# An antibody Fv on a helical face of a bacterial DUF4041 protein

The target is a DUF4041 domain-containing protein from bacteria, and the binder is an antibody Fv made of one heavy and one light variable domain. Structures and binding outcomes alike are computed here; none of them was measured, so whether any of these designs really binds is unknown. Residues are numbered sequentially along each chain, not by an antibody scheme.

Target sequence: MLDELADEFGYMQAGMELKKARERTRLMISTRTAATCDYVEAVRSMTAINFVADAFNGKVDTVLTNVKHDNYGTLAQQIKDAYALVNHLGKPFKDARILPEYLQARLEELHWATVAHELKMKEREWTCYI

Starting design: VH: EVQLVESGGGLVQPGGSLRLSCAASGFFIIINIMSWVRQAPGKGLEWVATIFSVVDIIYYLDSVKGRFTISRDSSKNTLYLQMNSLRAEDTAVYYCAPLFSWPSNYWGQGTLVTVSS VL: DIQMTQSPSSLSASVGDRVTITCKASQNVKALLAWYQQKPGKAPKTLIYLRGLLATGVPSRFSGSGSGTDFTLTISSLQPEDFATYFCLQYLSYPRTFGQGTKVEIK

Modelled complex:
């Protein structure tokens, strides 16, 4: 997947796709649609949603700081593991959980960050030879 | 420019099979969440299936589980719907759409599936 | 499953009218509500996502609002190209469910 996309995209295109992915993430957070739960009462519902979202986002944000050459698969698995763990821990709180659309959005963000990193590294190698 | 083109519809007897295709240009199916939505003649819209792209998550409408299979081919940038054991109530125009890909405004033109004796 | 109920099922209006269509969810769907437009013989077109955000290329006369169960699509000044059927969709839960549709006809 990464190699196919890198062959078809330049660095500018990858940066634009990353910007779109980050905006999607911001929007889901600001509209409180990254997570849900089955509490009816508003304060309990908001508290449960905020807990699982904060736990997941904290783990994902750390993973995103570790983008390096050729490590997408490892980082993607760490995000998927965090999703499974957070949703497991959220079950007793009226099934507080991260929505799979948000997992997809954060993995798209990782994907484009990795593609942009790879293309930037290739550009720097070329410049060093000049 | 984004384009989605469905194909593979036709007339088939009950119990038969069809494979629908949705060819995409202007964006990558491998990265986007993709859905099939159908519309029986003179009726409303009904969601059929969704495939996630960067995670292995697939959802189906209960009435099509076990009969329909959603899939994709990244090398052809194409979404598929394999429809087996077709029934009269599956008669509809079938659309592909990236329902989760905001702020996108794309649906395919649809392909008609007719299941009749 | 979350049921989506639209009202009215049809309406007649004149160019320039303000049109309001409602959609009720049987459960709280948060802001995960979209609106679609479909003209006869054509594919649907996304109008609104996340309850109130306009899809690309959608005119500003369209707006969406609502709570977690009660949602409204408003066309502030109806134009000739707006005569169509409109559907809401909840996308919080699977199965994804559409409302039954509202047909907007010329008076």
């Amino acid at each position: 997947m990464l190699d196919e996309l890198a062959d078809e995209f330049g660095y500018m295109q990858a940066g634009m796709e990353l910007k779109k992915a980050r905006e999607r993430t911001r929007l889901m957070i600001s509209t409180r649609t990254a997570a849900t739960c089955d509490y009816v009462e508003a304060v309990r519902s908001m508290t449960a949603i905020n807990f699982v979202a904060d736990a997941f986002n904290g783990k994902v944000d750390t993973v995103l700081t570790n983008v390096k050459h050729d490590n997408y698969g490892t980082l993607a698995q760490q995000i998927k593991d965090a999703y499974a763990l957070v949703n497991h821990l959220g079950k007793p709180f009226k099934d507080a959980r991260i929505l799979p659309e948000y997992l997809q959005a954060r993995l798209e963000e990782l994907h484009w960050a990795t593609v942009a990193h790879e293309l930037k590294m290739k550009e720097r190698e070329w410049t060093c030879y000049i | 420019e984004v384009q989605l083109v469905e194909s593979g519809g036709g007339l088939v007897q009950p119990g038969g099979s069809l494979r629908l295709s949705c060819a995409a240009s202007g964006f990558f199916i491998i990265i986007n969440i993709m859905s099939w939505v159908r519309q029986a003649p003179g009726k409303g819209l009904e969601w059929v299936a969704t495939i996630f792209s960067v995670v292995d998550i697939i959802y189906y409408l209960d009435s099509v589980k076990g009969r329909f299979t959603i899939s994709r081919d990244s090398s052809k940038n194409t979404l598929y719907l394999q429809m087996n054991s077709l029934r009269a109530e599956d008669t509809a125009v079938y659309y592909c759409a990236p329902l989760f890909s905001w702020p996108s405004n794309y649906w395919g033109q649809g392909t008609l599936v007719t299941v009749s004796s | 499953d979350i049921q989506m109920t639209q009202s009215p099922s049809s309406l007649s209006a004149s160019v320039g009218d303000r049109v309001t269509i409602t959609c009720k969810a049987s459960q709280n769907v948060k802001a995960l509500l979209a609106w679609y437009q479909q003209k006869p013989g054509k594919a649907p077109k996304t109008l609104i996502y996340l309850r109130g955000l306009l899809a690309t290329g959608v005119p500003s006369r369209f707006s969406g609002s609502g709570s977690g169960t009660d949602f409204t699509l408003t066309i502030s000044s109806l134009q000739p190209e707006d005569f169509a059927t409109y559907f809401c969709l909840q996308y919080l839960s699977y199965p994804r469910t559409f409302g039954q549709g509202t047909k907007v006809e010329i008076k």

In the starting model, the two chains shared a surface built mostly from target helices, with a few loop residues at its edge. The heavy chain covered the stretch from Pro100 to His111. Heavy Ile31, Ser53 and Val54 all hydrogen-bonded to target Gln104, while heavy Phe52 lay against Pro100, Glu101 and Gln104. Heavy Trp102 reached across to Arg24, Leu27 and Met28.

The light chain sat over the neighboring region. Its Leu50 and Leu53 packed against target Leu27, its Leu32 against Thr33, and its Leu92 against Thr36 and Leu99. The chains converged on target Glu101, which took a hydrogen bond from light Tyr94 and a salt bridge from light Arg96. This design was the first baseline, and each step below made one change to the baseline of the moment.

## 1. Light L50Q

Next to the baseline, the light L50Q variant was predicted to bind the target far worse. Leu50 sits in CDR-L2, where its greasy side chain packed on target Leu27 and Thr33. With Gln50 in its place, the model no longer settled on a trustworthy arrangement of the two partners. A likely reason is polarity: glutamine brings an amide to a spot where leucine had been resting on another leucine. The baseline kept Leu50.

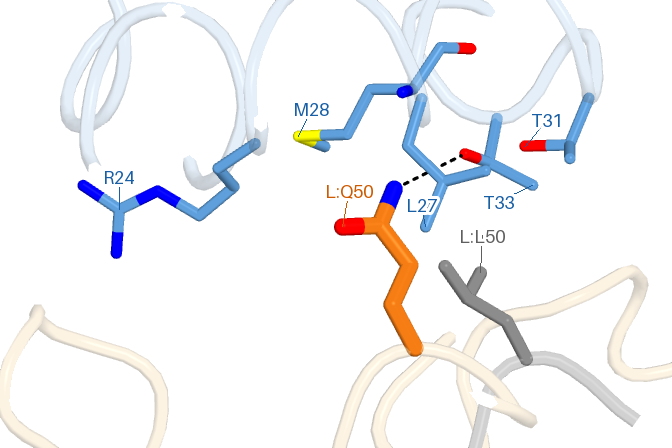
Close-up of light L50Q, with the old side chain in gray, the new one in orange and target residues, including Leu27 and Thr33, in blue. Throughout, dashed lines are the polar contacts of just the one model drawn; the text goes by what most predictions agree on, which may be fewer bonds.

## 2. Heavy F52E

Owing to heavy F52E, the modelled complex weakened severely. Phe52, in CDR-H2, had packed its ring on target Pro100, Glu101 and Gln104. No dependable placement emerged for the Glu52 version, so its contacts cannot be read. Charge offers a plausible explanation, since the change swapped a neutral aromatic ring for a negative side chain right beside the target's own negative Glu101. Phe52 stayed in the baseline.

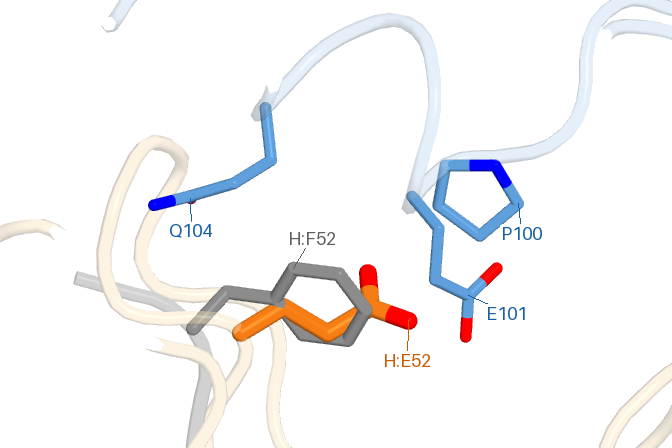
Close-up of heavy F52E, laid onto the earlier design's pose, with target Pro100, Glu101 and Gln104.

## 3. Light L92I

With light L92I applied to the binder, binding was predicted to go down sharply. Leu92 belongs to CDR-L3 and packed on target Thr36 and Leu99. After the change, the model could not position the complex with any assurance. Isoleucine is as large and as greasy as leucine, so neither size nor polarity accounts for the drop. The two do differ in shape, which may matter here, but the contacts do not show how. The baseline was unchanged.

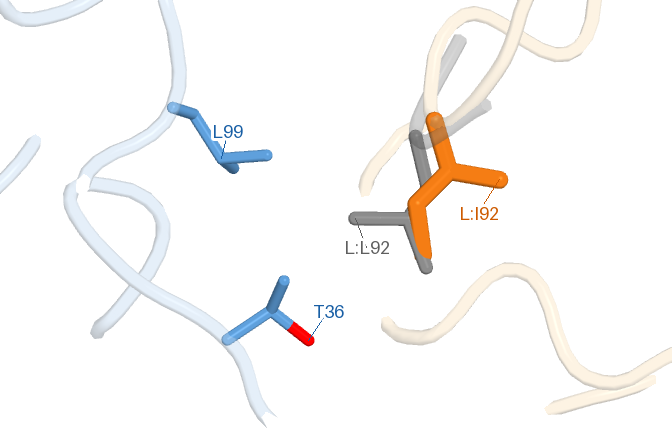
Close-up of light L92I, with target Thr36 and Leu99.

## 4. Heavy Y59N

Carrying heavy Y59N, the binder was predicted to bind worse than the baseline, though the loss was not among the large ones. Tyr59 lies late in CDR-H2 and only grazed target Pro100; Asn59 had no lasting contact with the target at all.

The wider effect was a shifted pose. Heavy Ser53 lost both its hydrogen bonds to Gln104, and heavy Phe52 came away from Glu101. In partial exchange, heavy Asn32 hydrogen-bonded to Gln104, heavy Phe52 packed on Leu103, and the backbone of heavy Val54 bonded to Lys80. Losing a large aromatic side chain may have loosened this edge, but so slight a contact does not fully explain the shift. Tyr59 was retained.

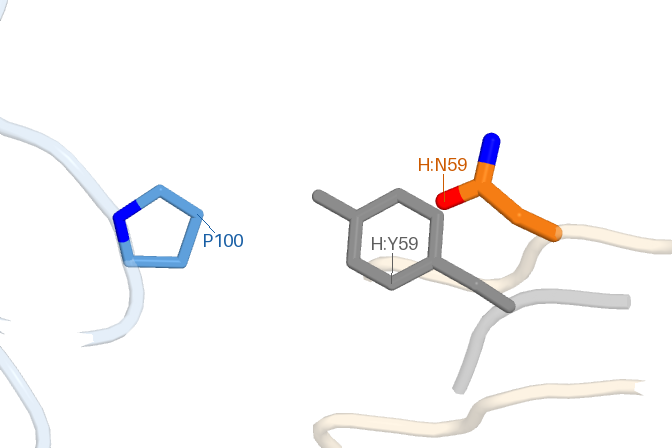
Close-up of heavy Y59N, with target Pro100.

## 5. Heavy V54T

What heavy V54T did, basically, was reduce predicted binding by a large margin. In CDR-H2, Val54 packed on target Gln104 and Leu107 while its backbone hydrogen-bonded to Gln104. The Thr54 model gave no reliable pose. Threonine is close to valine in size, so the suspect is its hydroxyl, which makes the side chain more polar where it had faced Leu107. The baseline held on to Val54.

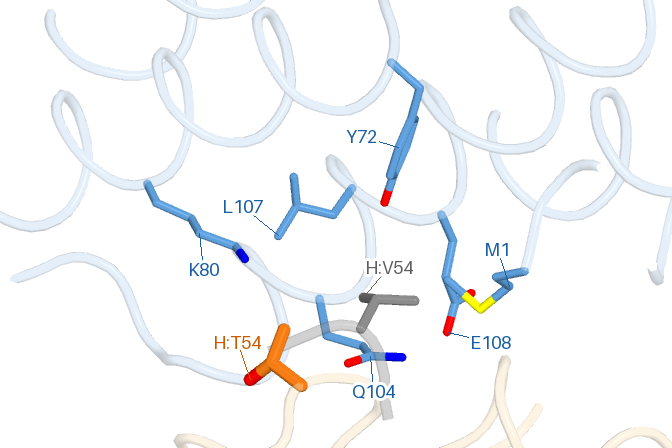
Close-up of heavy V54T, laid onto the earlier design's pose, with target residues including Gln104, Leu107 and Glu108.

## 6. Heavy F100Y

In the heavy F100Y variant, the predicted interaction with the target was preserved, at about the baseline's level. Phe100, in CDR-H3, packed on target Glu101, and Tyr100 did the same. The two side chains share an aromatic ring, which probably supplies most of what this position offers; the added hydroxyl made no recorded contact of its own. With no gain to bank, the baseline kept Phe100.

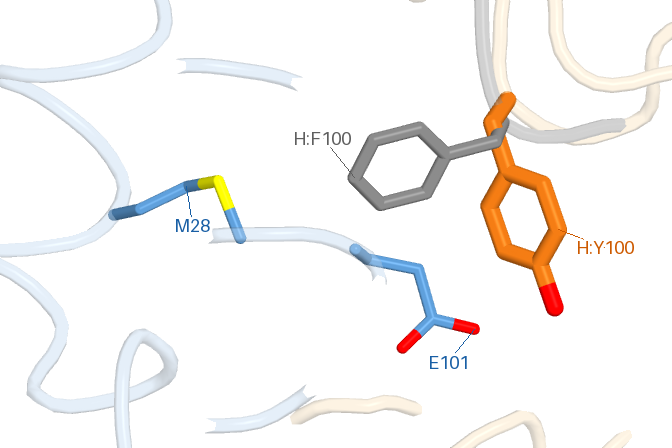
Close-up of heavy F100Y, with target Met28 and Glu101.

## 7. Heavy S53Y

Next to the baseline, the heavy S53Y variant was predicted to bind the target far worse. Ser53 is a small CDR-H2 residue that hydrogen-bonded to target Gln104 through both its backbone and its side chain. With Tyr53, the partners could not be docked together convincingly in the model. Size is the natural inference: a bulky ring had to fit where a very small side chain had sat close to the target. Ser53 remained.

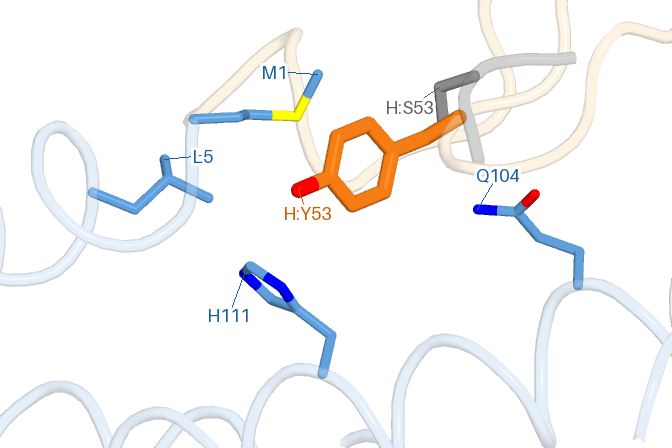
Close-up of heavy S53Y, with target Met1, Leu5, Gln104 and His111.

## 8. Heavy I31V

Owing to heavy I31V, the modelled complex neither gained nor lost appreciably. Ile31, in CDR-H1, packed on target Glu108 and His111, and its backbone hydrogen-bonded to Gln104. Val31 packed on His111 and Trp112 instead, without the backbone bond. Both side chains are greasy and differ by a single carbon, which may be why the trade came out even. The baseline still carried Ile31.

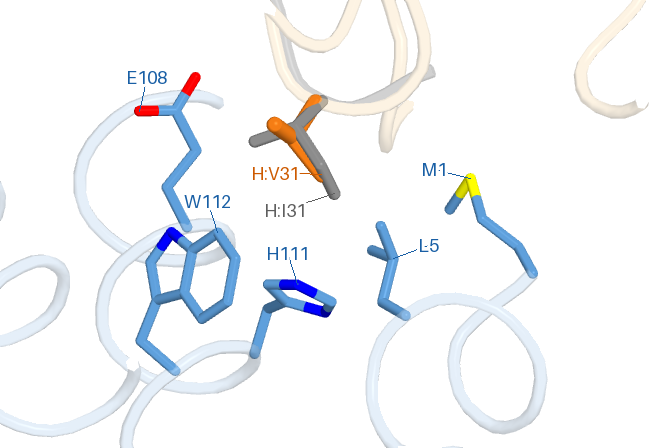
Close-up of heavy I31V, with target residues including Glu108, His111 and Trp112.

## 9. Heavy F52Y

With heavy F52Y applied to the binder, binding was predicted to go down steeply. This was the position of step 2, where Phe52 packed on target Pro100, Glu101 and Gln104. Tyr52 kept the ring and avoided the negative charge, yet the model again found no pose it could stand behind. The only chemical difference is one hydroxyl, so its added polarity and bulk are the likely burden. Phe52 was kept once more.

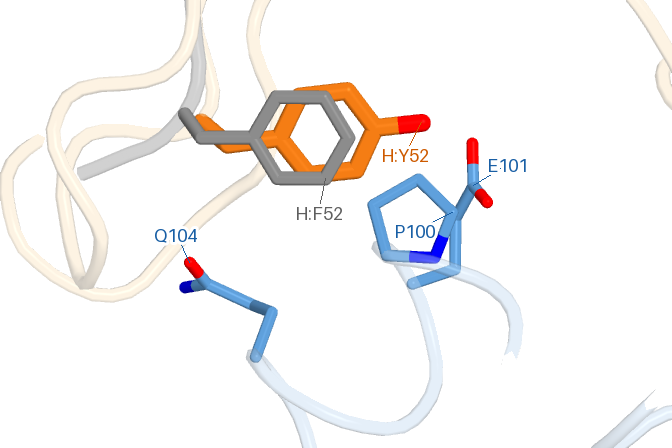
Close-up of heavy F52Y, laid onto the earlier design's pose, with target Pro100, Glu101 and Gln104.

## 10. Light Y94Q

Carrying light Y94Q, the binder was predicted to bind worse than the baseline, by a clear but not extreme amount. Tyr94, in CDR-L3, had hydrogen-bonded to target Glu101, whereas Gln94 scarcely met it. The pose moved as well. Light Lys30, Ala31 and Leu50 picked up packing on Thr33, Thr31 and Arg24 respectively, but heavy Ser53 and Val54 lost their hydrogen bonds to Gln104.

Glutamine can hydrogen-bond too, so polarity alone was not enough; it lacks tyrosine's size and aromatic ring, which may be what held the contact. Tyr94 stayed.

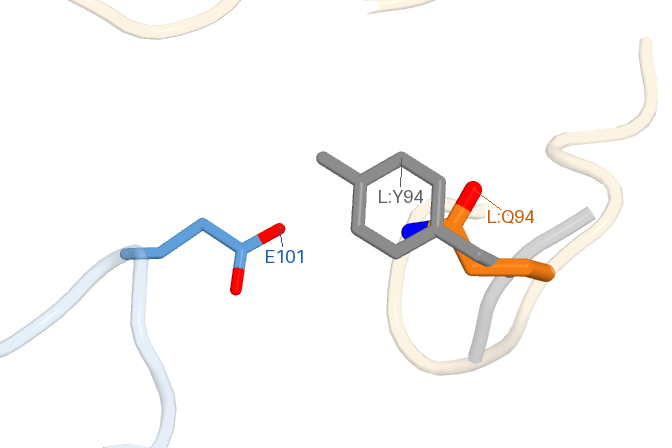
Close-up of light Y94Q, with target Glu101.

## 11. Light K30R

What light K30R did, basically, was boost predicted binding. Lys30, in CDR-L1, had hovered near target Thr36, Cys37, Ser45 and Ile49 without a firm hold on any of them. Arg30 hydrogen-bonded to Thr36 and Ser45, and also to the backbone of Cys37. Both side chains are positively charged, so the gain probably reflects arginine's greater capacity for several hydrogen bonds at once. This change was carried forward, and the baseline now had light Arg30.

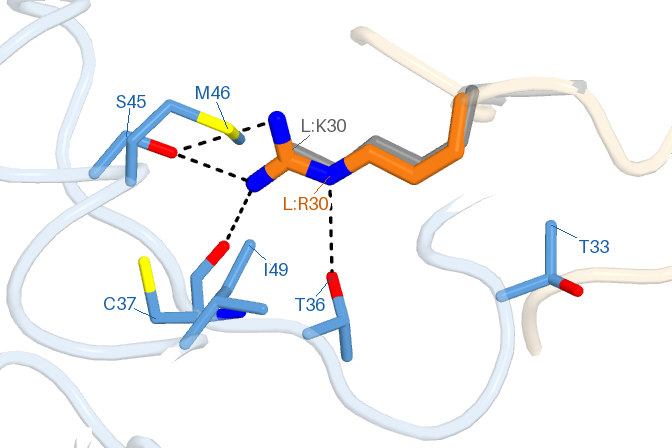
Close-up of light K30R, with target residues including Thr36, Cys37 and Ser45.

## 12. Light L50F

In the light L50F variant, the predicted interaction with the target was weakened drastically. Leu50, seen in step 1, still packed on target Leu27 and Thr33 in the new baseline. Phe50 is also greasy, but the model lost its confident fit. As polarity cannot be blamed this time, the larger aromatic side chain was probably too big for the space leucine had filled. Leu50 remained in the baseline.

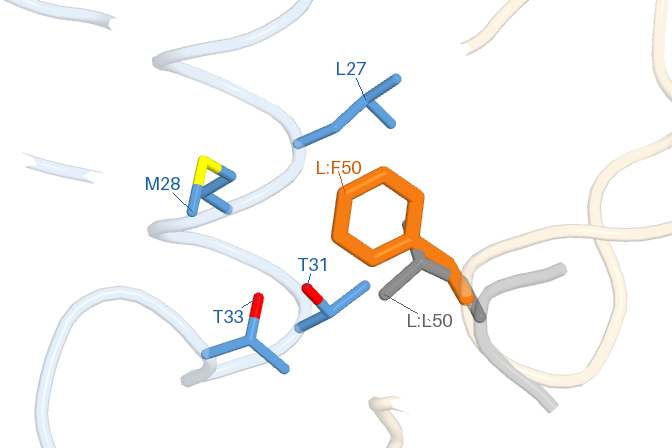
Close-up of light L50F, with target Leu27, Met28, Thr31 and Thr33.

## 13. Heavy V54L

Next to the baseline, the heavy V54L variant was predicted to bind the target better. Leu54 kept everything Val54 had done, namely the backbone hydrogen bond to target Gln104 and the packing on Gln104 and Leu107, and it added packing on Glu108. Heavy Ser53 gave up both its hydrogen bonds to Gln104, yet the balance was still favorable. The simplest inference is that a slightly larger greasy side chain covered more of the helix. The baseline now carried heavy Leu54 alongside light Arg30.

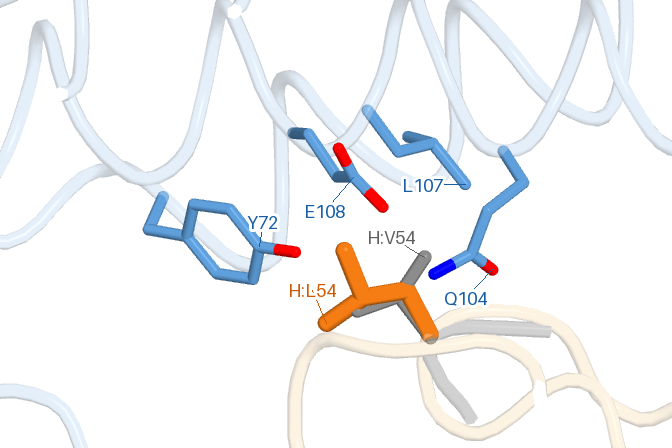
Close-up of heavy V54L, with target Tyr72, Gln104, Leu107 and Glu108.

## 14. Heavy F52Y

Owing to heavy F52Y, the modelled complex weakened. This repeated the change of step 9 on the newer baseline, and this time the pose could be read. Tyr52 still packed on target Pro100, Glu101 and Gln104, and even gained a hydrogen bond to Glu101.

The cost appeared next door in CDR-H3, where heavy Phe100 lost its packing on Met28 and Glu101, and heavy Trp102 lost Leu27. The extra hydroxyl may have favored its own bond at the expense of that neighboring packing. Phe52 stayed in place.

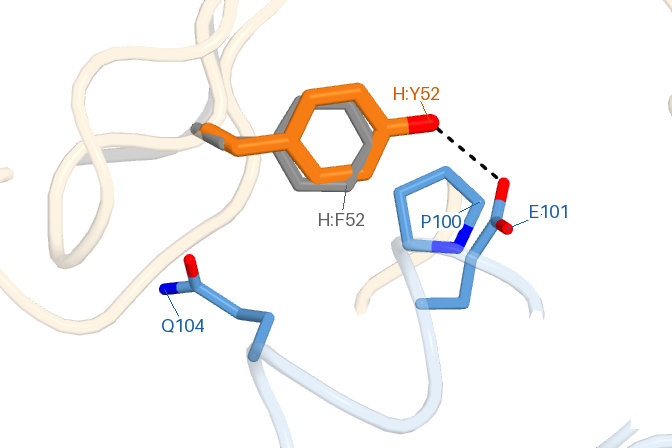
Close-up of heavy F52Y, with target Pro100, Glu101 and Gln104.

## 15. Heavy I30M

With heavy I30M applied to the binder, binding was predicted to stay about flat. Ile30, in CDR-H1, packed on target Met1 at the rim of the interface, and Met30 made no lasting contact there. Both side chains are greasy and similar in size, and the lost contact seems to have been worth little. The baseline kept Ile30.

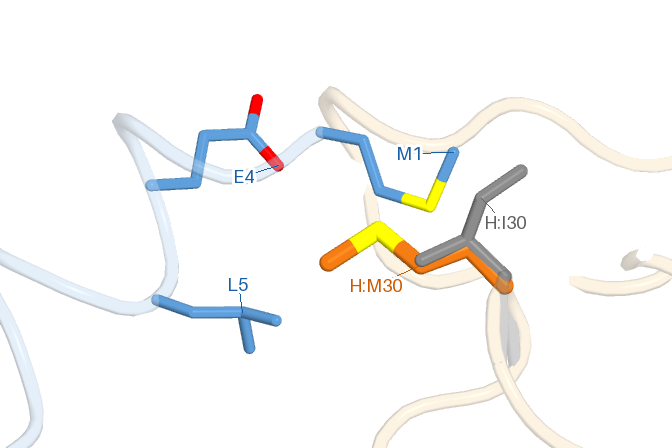
Close-up of heavy I30M, with target Met1, Glu4 and Leu5.

## 16. Light L92V

Carrying light L92V, the binder was predicted to bind far worse than the baseline. Leu92 had packed on target Thr36 and Leu99, as in step 3, and Val92 held neither. Losses spread to the heavy chain, where Phe100 came off Met28 and Glu101, and Trp102 came off Met28. Valine is greasy but smaller, so it may simply fall short, although the failure of equally large isoleucine suggests that shape counts too. Leu92 was retained.

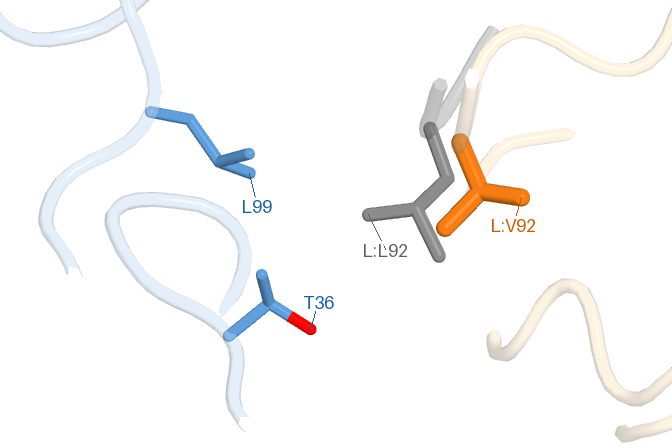
Close-up of light L92V, with target Thr36 and Leu99.

## The best design

The last baseline was the best design of the run: the starting Fv with light K30R and heavy V54L. It was predicted to bind far better than the starting design, and its modelled interface was a confident one.

Final design: VH: EVQLVESGGGLVQPGGSLRLSCAASGFFIIINIMSWVRQAPGKGLEWVATIFSLVDIIYYLDSVKGRFTISRDSSKNTLYLQMNSLRAEDTAVYYCAPLFSWPSNYWGQGTLVTVSS VL: DIQMTQSPSSLSASVGDRVTITCKASQNVRALLAWYQQKPGKAPKTLIYLRGLLATGVPSRFSGSGSGTDFTLTISSLQPEDFATYFCLQYLSYPRTFGQGTKVEIK

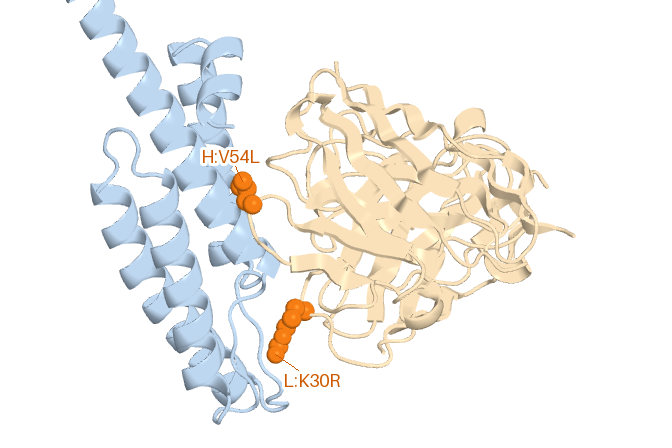
The whole final complex, with the target in pale blue, the binder in pale orange and the side chains that differ from the start as orange spheres.

## What this target wants from a binder

The predictions favor a snug, greasy heavy-chain surface over the target helix from Pro100 to Trp112. Heavy position 52 wants a plain phenylalanine: glutamate failed badly, and tyrosine lost ground on both baselines, even when it gained a hydrogen bond. Heavy position 54 wants a greasy side chain, with leucine ahead of valine and threonine a poor choice. Position 53 should not carry a bulky tyrosine, although serine's own hydrogen bonds appear dispensable, since they vanished in the improved V54L model.

On the light chain, leucine suits positions 50 and 92 strikingly well. Position 50 tolerated neither a polar glutamine nor a larger phenylalanine, and position 92 accepted neither isoleucine nor valine. Position 30 favors arginine, which can hydrogen-bond around target Thr36, Cys37 and Ser45. Position 94 favors tyrosine facing Glu101. Light Arg96 pairs its positive charge with that same glutamate, which suggests keeping it, though no change there was tried.

Some positions looked forgiving. Heavy 100 accepted phenylalanine or tyrosine, heavy 31 isoleucine or valine, and heavy 30 isoleucine or methionine. Heavy Tyr59 is better left alone, even though its direct contact is slight and the reason remains unclear.

The things to avoid are negative charge near Glu101, polar groups facing Leu27 or Leu107, and changes of size or shape where a side chain already fits closely. A new hydrogen bond is worth having when it comes without disturbing its neighbors, as with light Arg30, and a poor bargain when packing is lost nearby, as with heavy Tyr52.